The surface our nanobody covers is a strip of exposed, largely hydrophobic strand, with arginine-bearing loops to one side and a helix carrying both kinds of charge to the other. It belongs to the RQC P-site tRNA stabilizing factor from Bacillota. Every structure and verdict here is a computer prediction, and no affinity has been measured.

Here is the target, possibly one domain of the full protein: MRLDKYLKVSRLIKRRTVARQACDGGRIVVNGKLAKASTKVSIDDIIEINFGNKSVKVQVLKIKDTSKKDEAEELFKYL

And here is the starting nanobody, numbered sequentially along its chain: EVQLVESGGGLVQPGGSLRLSCAASGFTFSDSIMSWVRQAPGKGLEWVSYIVPNSGNANYADSVKGRFTISRDNSKNTLYLQMNSLRAEDTASYYCARIDLGELEPSVWGQGTLVTVSS

A model of the two together, with the target as the first chain:
Amino acid sequence: MRLDKYLKVSRLIKRRTVARQACDGGRIVVNGKLAKASTKVSIDDIIEINFGNKSVKVQVLKIKDTSKKDEAEELFKYL
Amino acid sequence: EVQLVESGGGLVQPGGSLRLSCAASGFTFSDSIMSWVRQAPGKGLEWVSYIVPNSGNANYADSVKGRFTISRDNSKNTLYLQMNSLRAEDTASYYCARIDLGELEPSVWGQGTLVTVSS
Repeated sequence: MRLDKYLKVSRLIKRRTVARQACDGGRIVVNGKLAKASTKVSIDDIIEINFGNKSVKVQVLKIKDTSKKDEAEELFKYL
Repeated sequence: EVQLVESGGGLVQPGGSLRLSCAASGFTFSDSIMSWVRQAPGKGLEWVSYIVPNSGNANYADSVKGRFTISRDNSKNTLYLQMNSLRAEDTASYYCARIDLGELEPSVWGQGTLVTVSS
């Protein structure tokens, strides 16, 4: 699954266009490497989302194309 | 309507302690990344701390690390900031804010609570 889609379906970033802009803006790091919107997400990946001088890390638990909020909450865990 | 209401500010001597509270309503607090931001008189905004939803892992600015503790109670929709070993430079208005990872700025802010550290 593309990173921009994963960020949207997990509801980490609500809109896919905003998720793509975050990737293109160099705000997203996957497994220590700067990621692109097209980066393939795998289970156990560590995604770091930068916002200003702060960051949040999550671990990928599941990869699923879903629109349901309760299923989206199961896709990752905050570190 | 989304609301954040801070309380617990006041006047305290250097070395003292205060606990700030932030009552949240109008959104799913338990799923939200919450933060404290402060503004010293005549200065810009400085982030203080933020806390993630499920693990409760917290991050702190270097200026407050070891002295301040952020916490949350999801059953009460309340965010806390325990401030210990207060210094004059901690004097500021403290704001509770919800972080939106899609944005560079917090999407929701409270009215602030004033903390004055003075002898």

At the outset, the binder's CDR1 meets target Lys69 in the helix and Val56 and Tyr78 in the strands. CDR2 spreads over the strands, while CDR3 reaches Ile49, Phe51 and Arg27. I call the best design so far the template, and each mutant is built from it and compared with it.

We begin in CDR2, with Y50H and N54G. Tyr50 lies across target Phe51, Lys54, Ser55 and Val56 and hydrogen-bonds to the Ser55 backbone, while Asn54 has no steady partner. Predicted binding by this mutant surpasses that of the starting design, so it becomes the template. The smaller His50 keeps the hydrogen bond but gives up the packing, and Gly54 stays clear of the target. These contacts don't explain the gain.

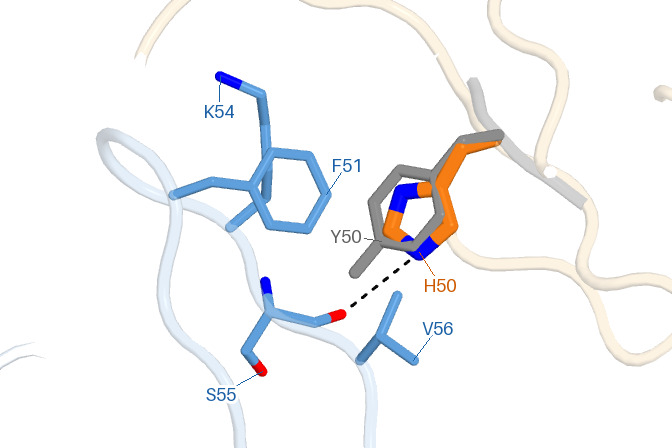
Y50H beside target Phe51, Lys54, Ser55 and Val56, with the old side chain in gray, the new one in orange and the target's residues in blue. These views use one predicted model apiece and draw its polar contacts as dashes; the description keeps to bonds found in a majority of the models.

Next come D31N and I33L in CDR1, with P106D in CDR3. Asp31 forms a salt bridge with target Lys69 but sits near the like-charged Glu73. Ile33 rests on Val56 and Tyr78, and Pro106 has no lasting contact. The way I read the prediction, this is a gain for binding, and we keep all three. The binder shifts, and Asp106 now lies against target Lys14 and pairs with Arg15. Leu33 keeps its predecessor's partners, and Asn31 only grazes Glu73 and Tyr78. Binder Asp100 engages Ile13 and the Lys14 backbone, and Thr28 hydrogen-bonds to Glu73, though CDR2 loses some contacts. An acid plausibly suits that basic loop, but this mutant cannot apportion the credit.

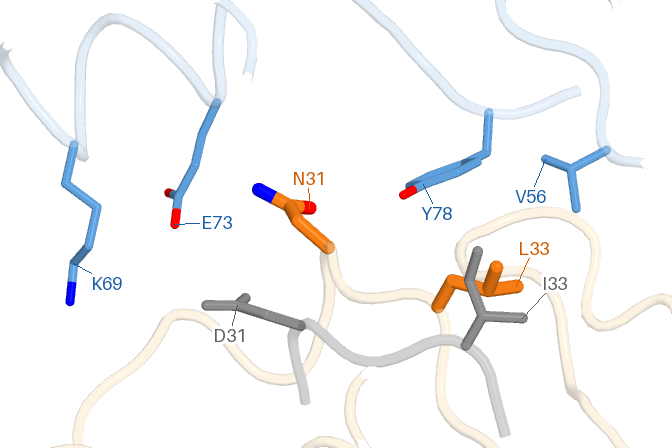
I33L and D31N, with target Val56, Lys69, Glu73 and Tyr78.

Now take N31S and L33I, where Asn31 skims target Glu73 and Tyr78, and Leu33 sits on Val56 and Tyr78. Binding is evaluated for the pair, which is predicted to hurt it, so the template stands. Ser31 still grazes Glu73 and Ile33 has the same partners, yet the binder moves. Thr28 returns to target Lys69, and Asp100 lets go of Ile13 and Lys14. Perhaps the branching at position 33 helps set the binder's angle, although Ser31 could also be responsible.

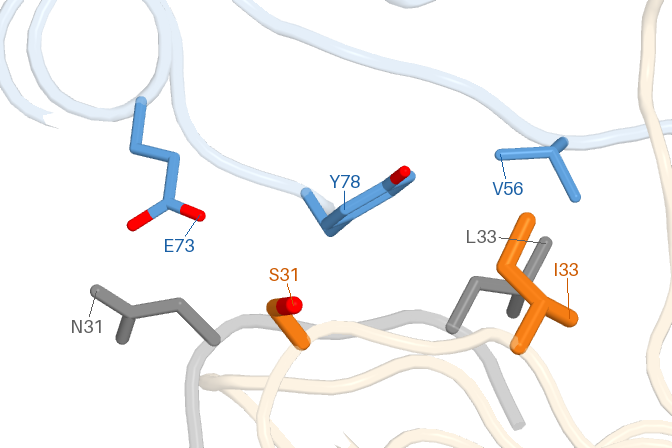
L33I and N31S, with target Val56, Glu73 and Tyr78.

In CDR3, we try L101F and G102R. Leu101 nestles among target Leu12, Ile49 and Phe51, with a backbone-to-backbone hydrogen bond to Leu12, and the backbones of both Leu101 and Gly102 bond to Arg27. In the model, this mutant looks like a far worse binder than the template. No reliable pose emerges, so I can only infer that the ring is too bulky, or that the new arginine is unwelcome near Arg27.

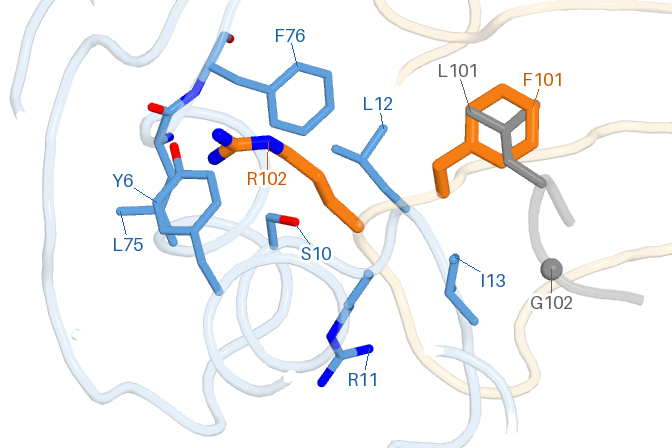
L101F and G102R laid onto the template's pose, with target residues including Tyr6, Leu12, Ile13 and Phe76.

The next mutant combines L33E, at the contact with target Val56 and Tyr78, and G102S, at the backbone bond to Arg27. Its predicted binding trails the template's by a wide margin, and the model cannot place it with confidence. Burying a carboxylate against hydrophobic side chains is usually costly, and position 102 may need the backbone freedom of glycine.

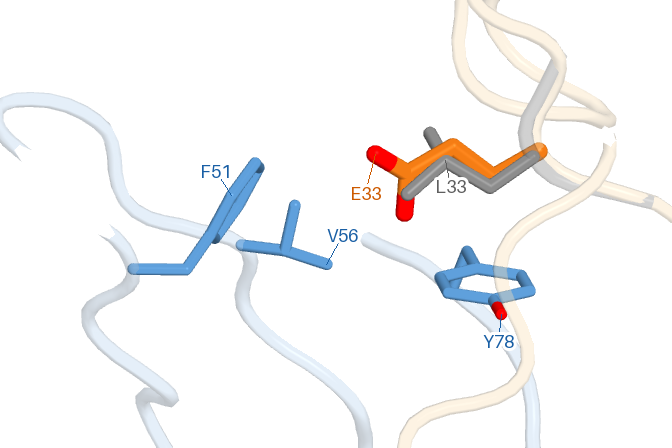
L33E laid onto the template's pose, with target Phe51, Val56 and Tyr78.

Consider H50Y with D100N. In this template His50 leans on target Phe51, while Asp100 lies against Ile13 and hydrogen-bonds to the Lys14 backbone. As I see the computed result, this is a large loss for binding. Tyr50 recovers broad contact with the strands, but Asn100 disengages. Leu101 also loses its bond to target Leu12, Leu33 leaves Tyr78, and Thr28 leaves Glu73. I suspect that extra packing at position 50 cannot make up for a loosened CDR3.

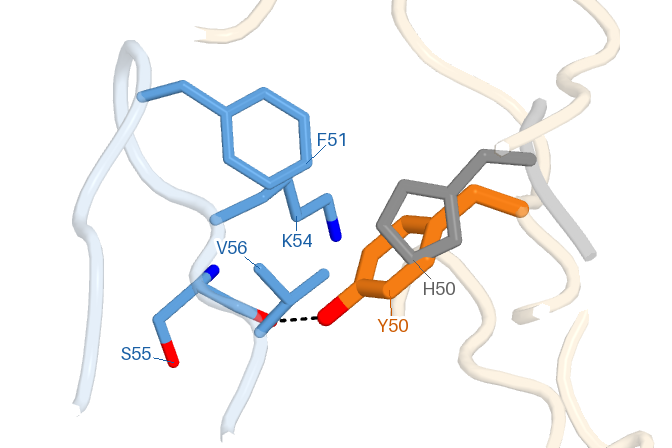
H50Y, with target Phe51, Lys54, Ser55 and Val56.

Then we have V52A and A58T in CDR2. Val52 just brushes target Tyr78 and Leu79, and Ala58 makes no steady contact. On evaluation, these mutations are predicted to hurt binding badly, leaving no dependable pose. Such light contacts hardly explain that, though either residue might support the shape of the loop.

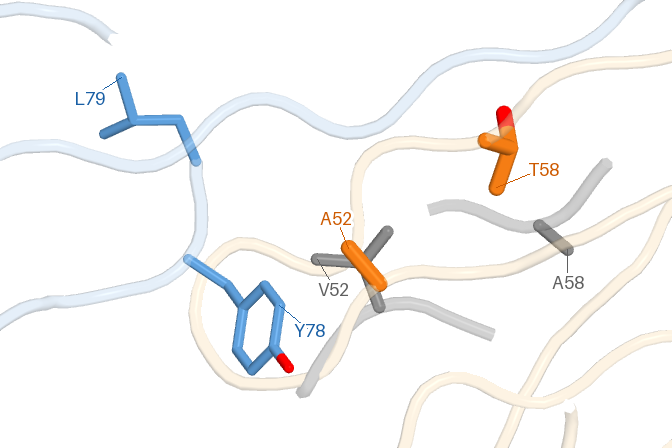
V52A and A58T, with target Tyr78 and Leu79.

G26H, L33P and L101P arrive together. The Gly26 backbone hydrogen-bonds to target Lys69, Leu33 covers Val56 and Tyr78, and Leu101 holds Leu12, Ile49, Phe51 and Arg27. This mutant looks, by prediction, like a much poorer binder than the template, and its placement is uncertain. Proline restricts the backbone and has no amide hydrogen to donate, so it probably suits neither leucine site, although His26 may contribute too.

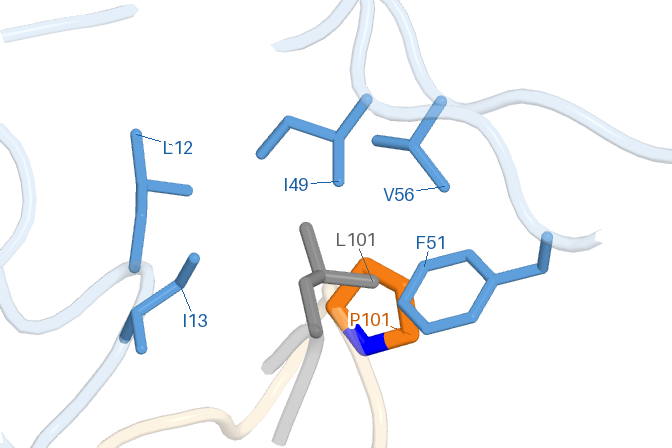
L101P, with target Leu12, Ile13, Ile49, Phe51 and Val56.

We turn to P53M and S55D. Binder Pro53 sits against target Tyr78, and binder Ser55 lightly touches Leu79. Computed binding by this mutant falls far behind that of the template, without a trustworthy pose. Proline may both stiffen CDR2 and fit neatly against the aromatic ring, while aspartate could be awkward near the carboxylate at the end of the target chain.

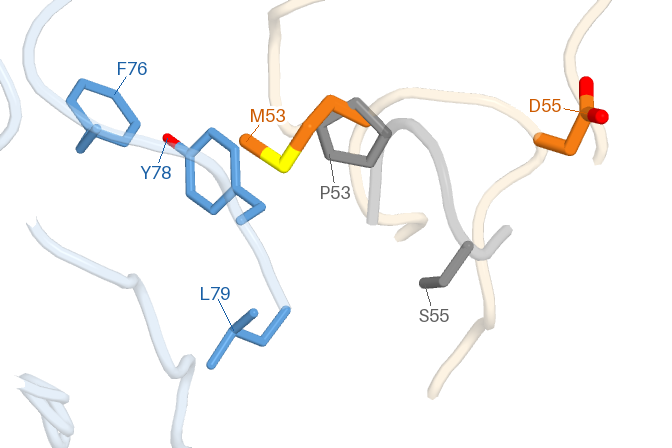
P53M and S55D laid onto the template's pose, with target Phe76, Tyr78 and Leu79.

E105L changes a CDR3 glutamate that has no steady hold on the target. To my eye, the prediction makes this a gain for binding, and it joins the template. Leu105 finds no partner either, and binder Glu103 even loses a salt bridge to target Arg15. The contacts offer no explanation, though thinning out the acids in this loop might favor a useful conformation.

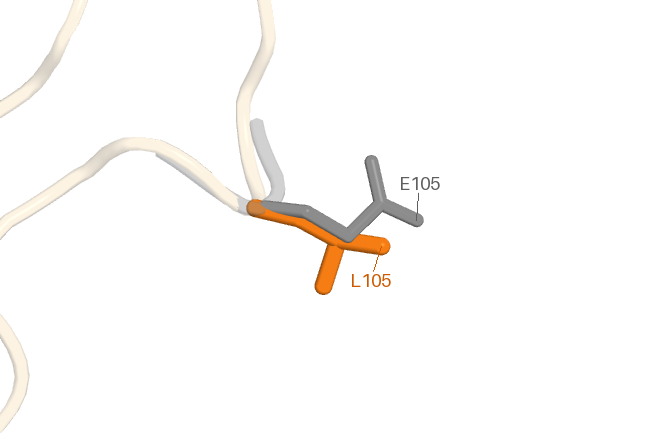
E105L, with no target residue close enough to draw.

Now D100N and D106N swap two acids for amides. Asp100 holds target Ile13 and the Lys14 backbone, and Asp106 lies along Lys14 and pairs with Arg15. When binding is evaluated, the pair is predicted to hurt it severely. Neither asparagine keeps a steady contact, and Leu101 again loses its bond to target Leu12, while binder Ile99 and Leu104 settle on Phe51. Since the shapes scarcely change, I infer that charge matters at one or both positions.

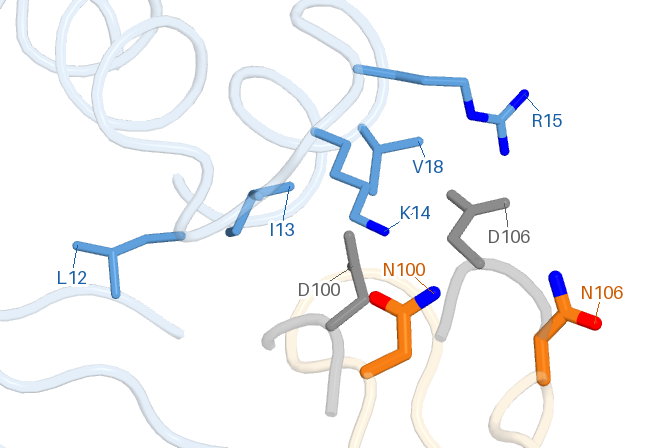
D100N and D106N, with target Leu12, Ile13, Lys14, Arg15 and Val18.

Here are H50Y, S55G and L101I. His50 now rests on target Lys54, and binder Ser55 grazes Leu79. Leu101 contacts Ile49, Phe51 and Val56 and makes backbone bonds to Leu12 and Arg27. The modelled mutant looks like a far weaker binder than the template. Tyr50 adds a bond to the target's Ser55 backbone, and Gly55 touches nothing steadily. Ile101 still finds hydrophobic partners but loses the bond to Leu12, and in the shifted pose Asp100 leaves Ile13. Branching next to the backbone may disturb CDR3, though the returning tyrosine is also a suspect.

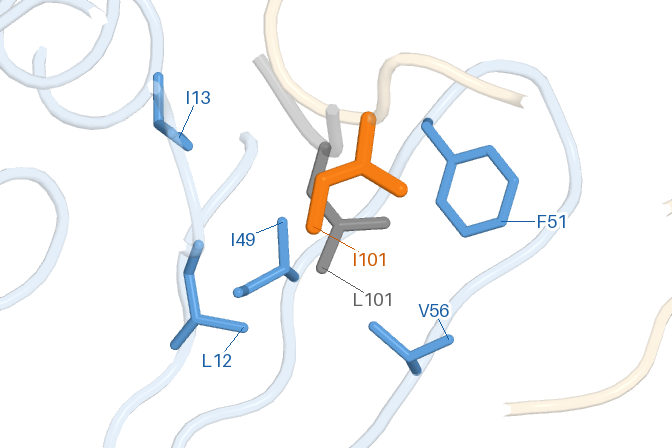
L101I, with target Leu12, Ile13, Ile49, Phe51 and Val56.

With N31K and I99V, we change an asparagine that only skims target Tyr78 and an isoleucine with no steady contact. Predicted binding by this mutant exceeds that of the template, and both mutations are carried forward. Lys31 merely brushes Glu73 and Tyr78, and Val99 stays off the target. A positive charge near Glu73 could help, but no salt bridge appears, and the valine may matter as well.

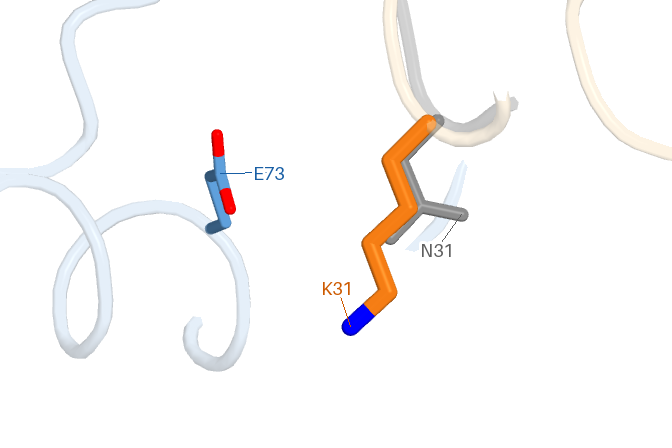
N31K, with target Glu73.

D106G removes the side chain that lies against target Lys14 and pairs with Arg15. The way I see it, this is a large predicted loss for binding. Gly106 makes no steady contact, Asp100 releases target Ile13 and Lys14, and Thr28 loses Glu73. New packing by Lys31 on Glu73 and Val99 on Phe51 apparently cannot compensate. Because this mutation stands alone, it ties the loss to position 106, where aspartate seems to hold CDR3 against the basic loop.

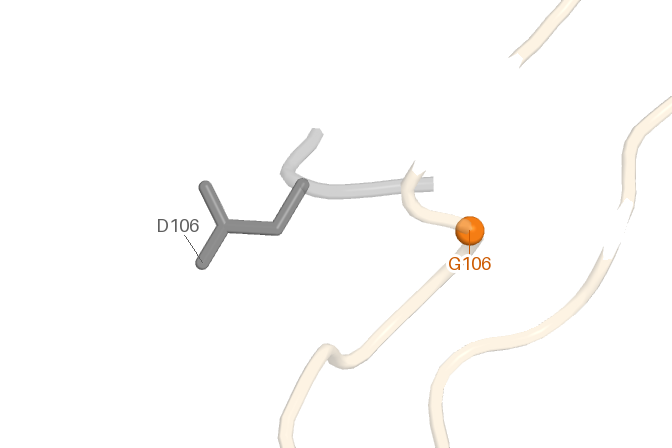
D106G, with the old binder laid onto the new pose and no target residue close enough to draw.

G26A adds a methyl group to a CDR1 residue that now only grazes target Lys69. Binding is evaluated, and the mutation is predicted neither to help nor to hurt, so we keep the template. Ala26 has no steady contact, which suggests that little depends on that touch.

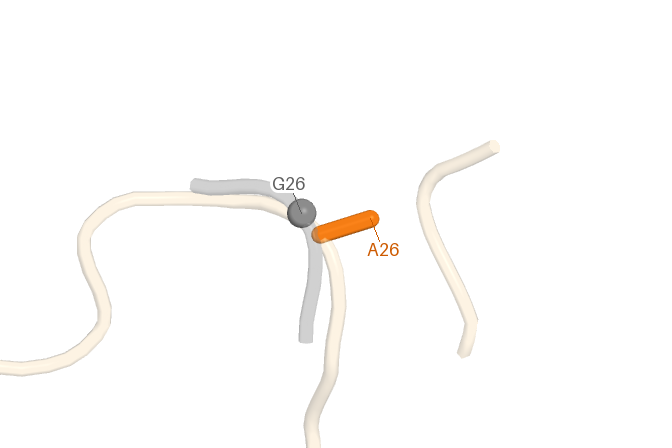
G26A, with no target residue close enough to draw.

T28H and L33Y bring rings into CDR1, where Thr28 hydrogen-bonds to target Glu73 and Leu33 covers Val56 and Tyr78. This mutant looks like a far worse binder than the template in the prediction, which settles on no convincing pose. Tyrosine may overfill the leucine's space, or histidine may spoil the bond to the helix.

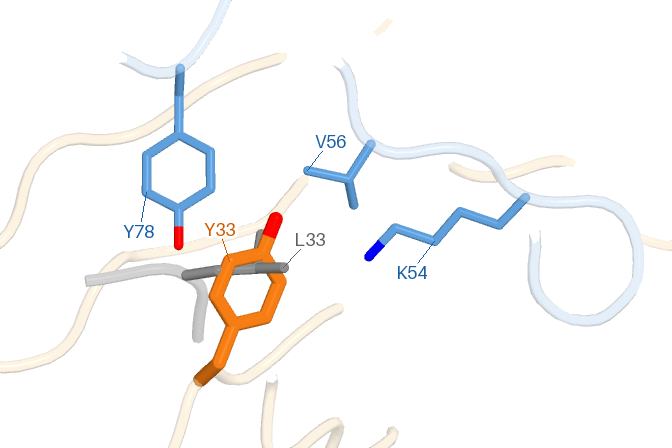
L33Y, with target Lys54, Val56 and Tyr78.

The best design, then, is the template that came from N31K and I99V. Overall it carries D31K, I33L, Y50H, N54G, I99V, E105L and P106D. It is predicted to bind far better than the start, with a confidently modelled interface.

Its sequence is: EVQLVESGGGLVQPGGSLRLSCAASGFTFSKSLMSWVRQAPGKGLEWVSHIVPGSGNANYADSVKGRFTISRDNSKNTLYLQMNSLRAEDTASYYCARVDLGELLDSVWGQGTLVTVSS

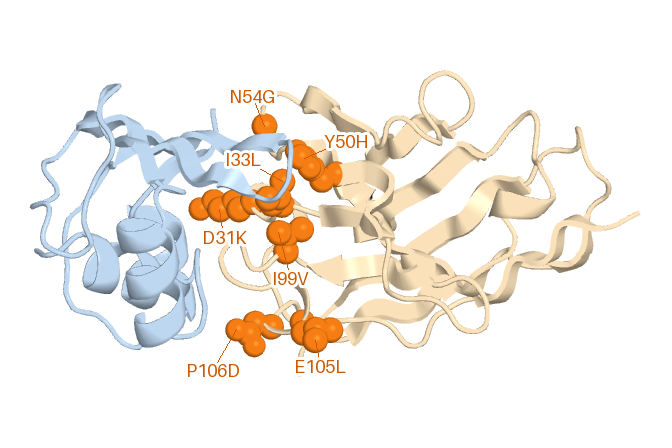
The whole final complex, with the target pale blue, the binder pale orange and the side chains that differ from the start as orange spheres.

So what does this target want? The predictions favor a CDR3 with acids facing the basic loop: Asp106 at target Lys14 and Arg15, which has the most direct support, and Asp100 at Ile13 and the Lys14 backbone. They favor Leu101 against target Leu12, Ile49 and Val56, followed by Gly102, with backbone bonds to Leu12 and Arg27. Over the strands, they favor Leu33 on Val56 and Tyr78, compact Val52 and Pro53 on Tyr78, and His50 with framework Trp47 on Lys54. At the helix, small, polar Thr28 serves Glu73.

They argue against removing those CDR3 acids, replacing either leucine with a ring, proline or isoleucine, putting a charge at position 33, or giving Gly102 a side chain. Most of these warnings come from combined mutations, so treat them as leads. And be wary of extra packing that comes with a loosened hold on the target's Leu12 to Arg15 loop, because in these models that hold seems to matter more.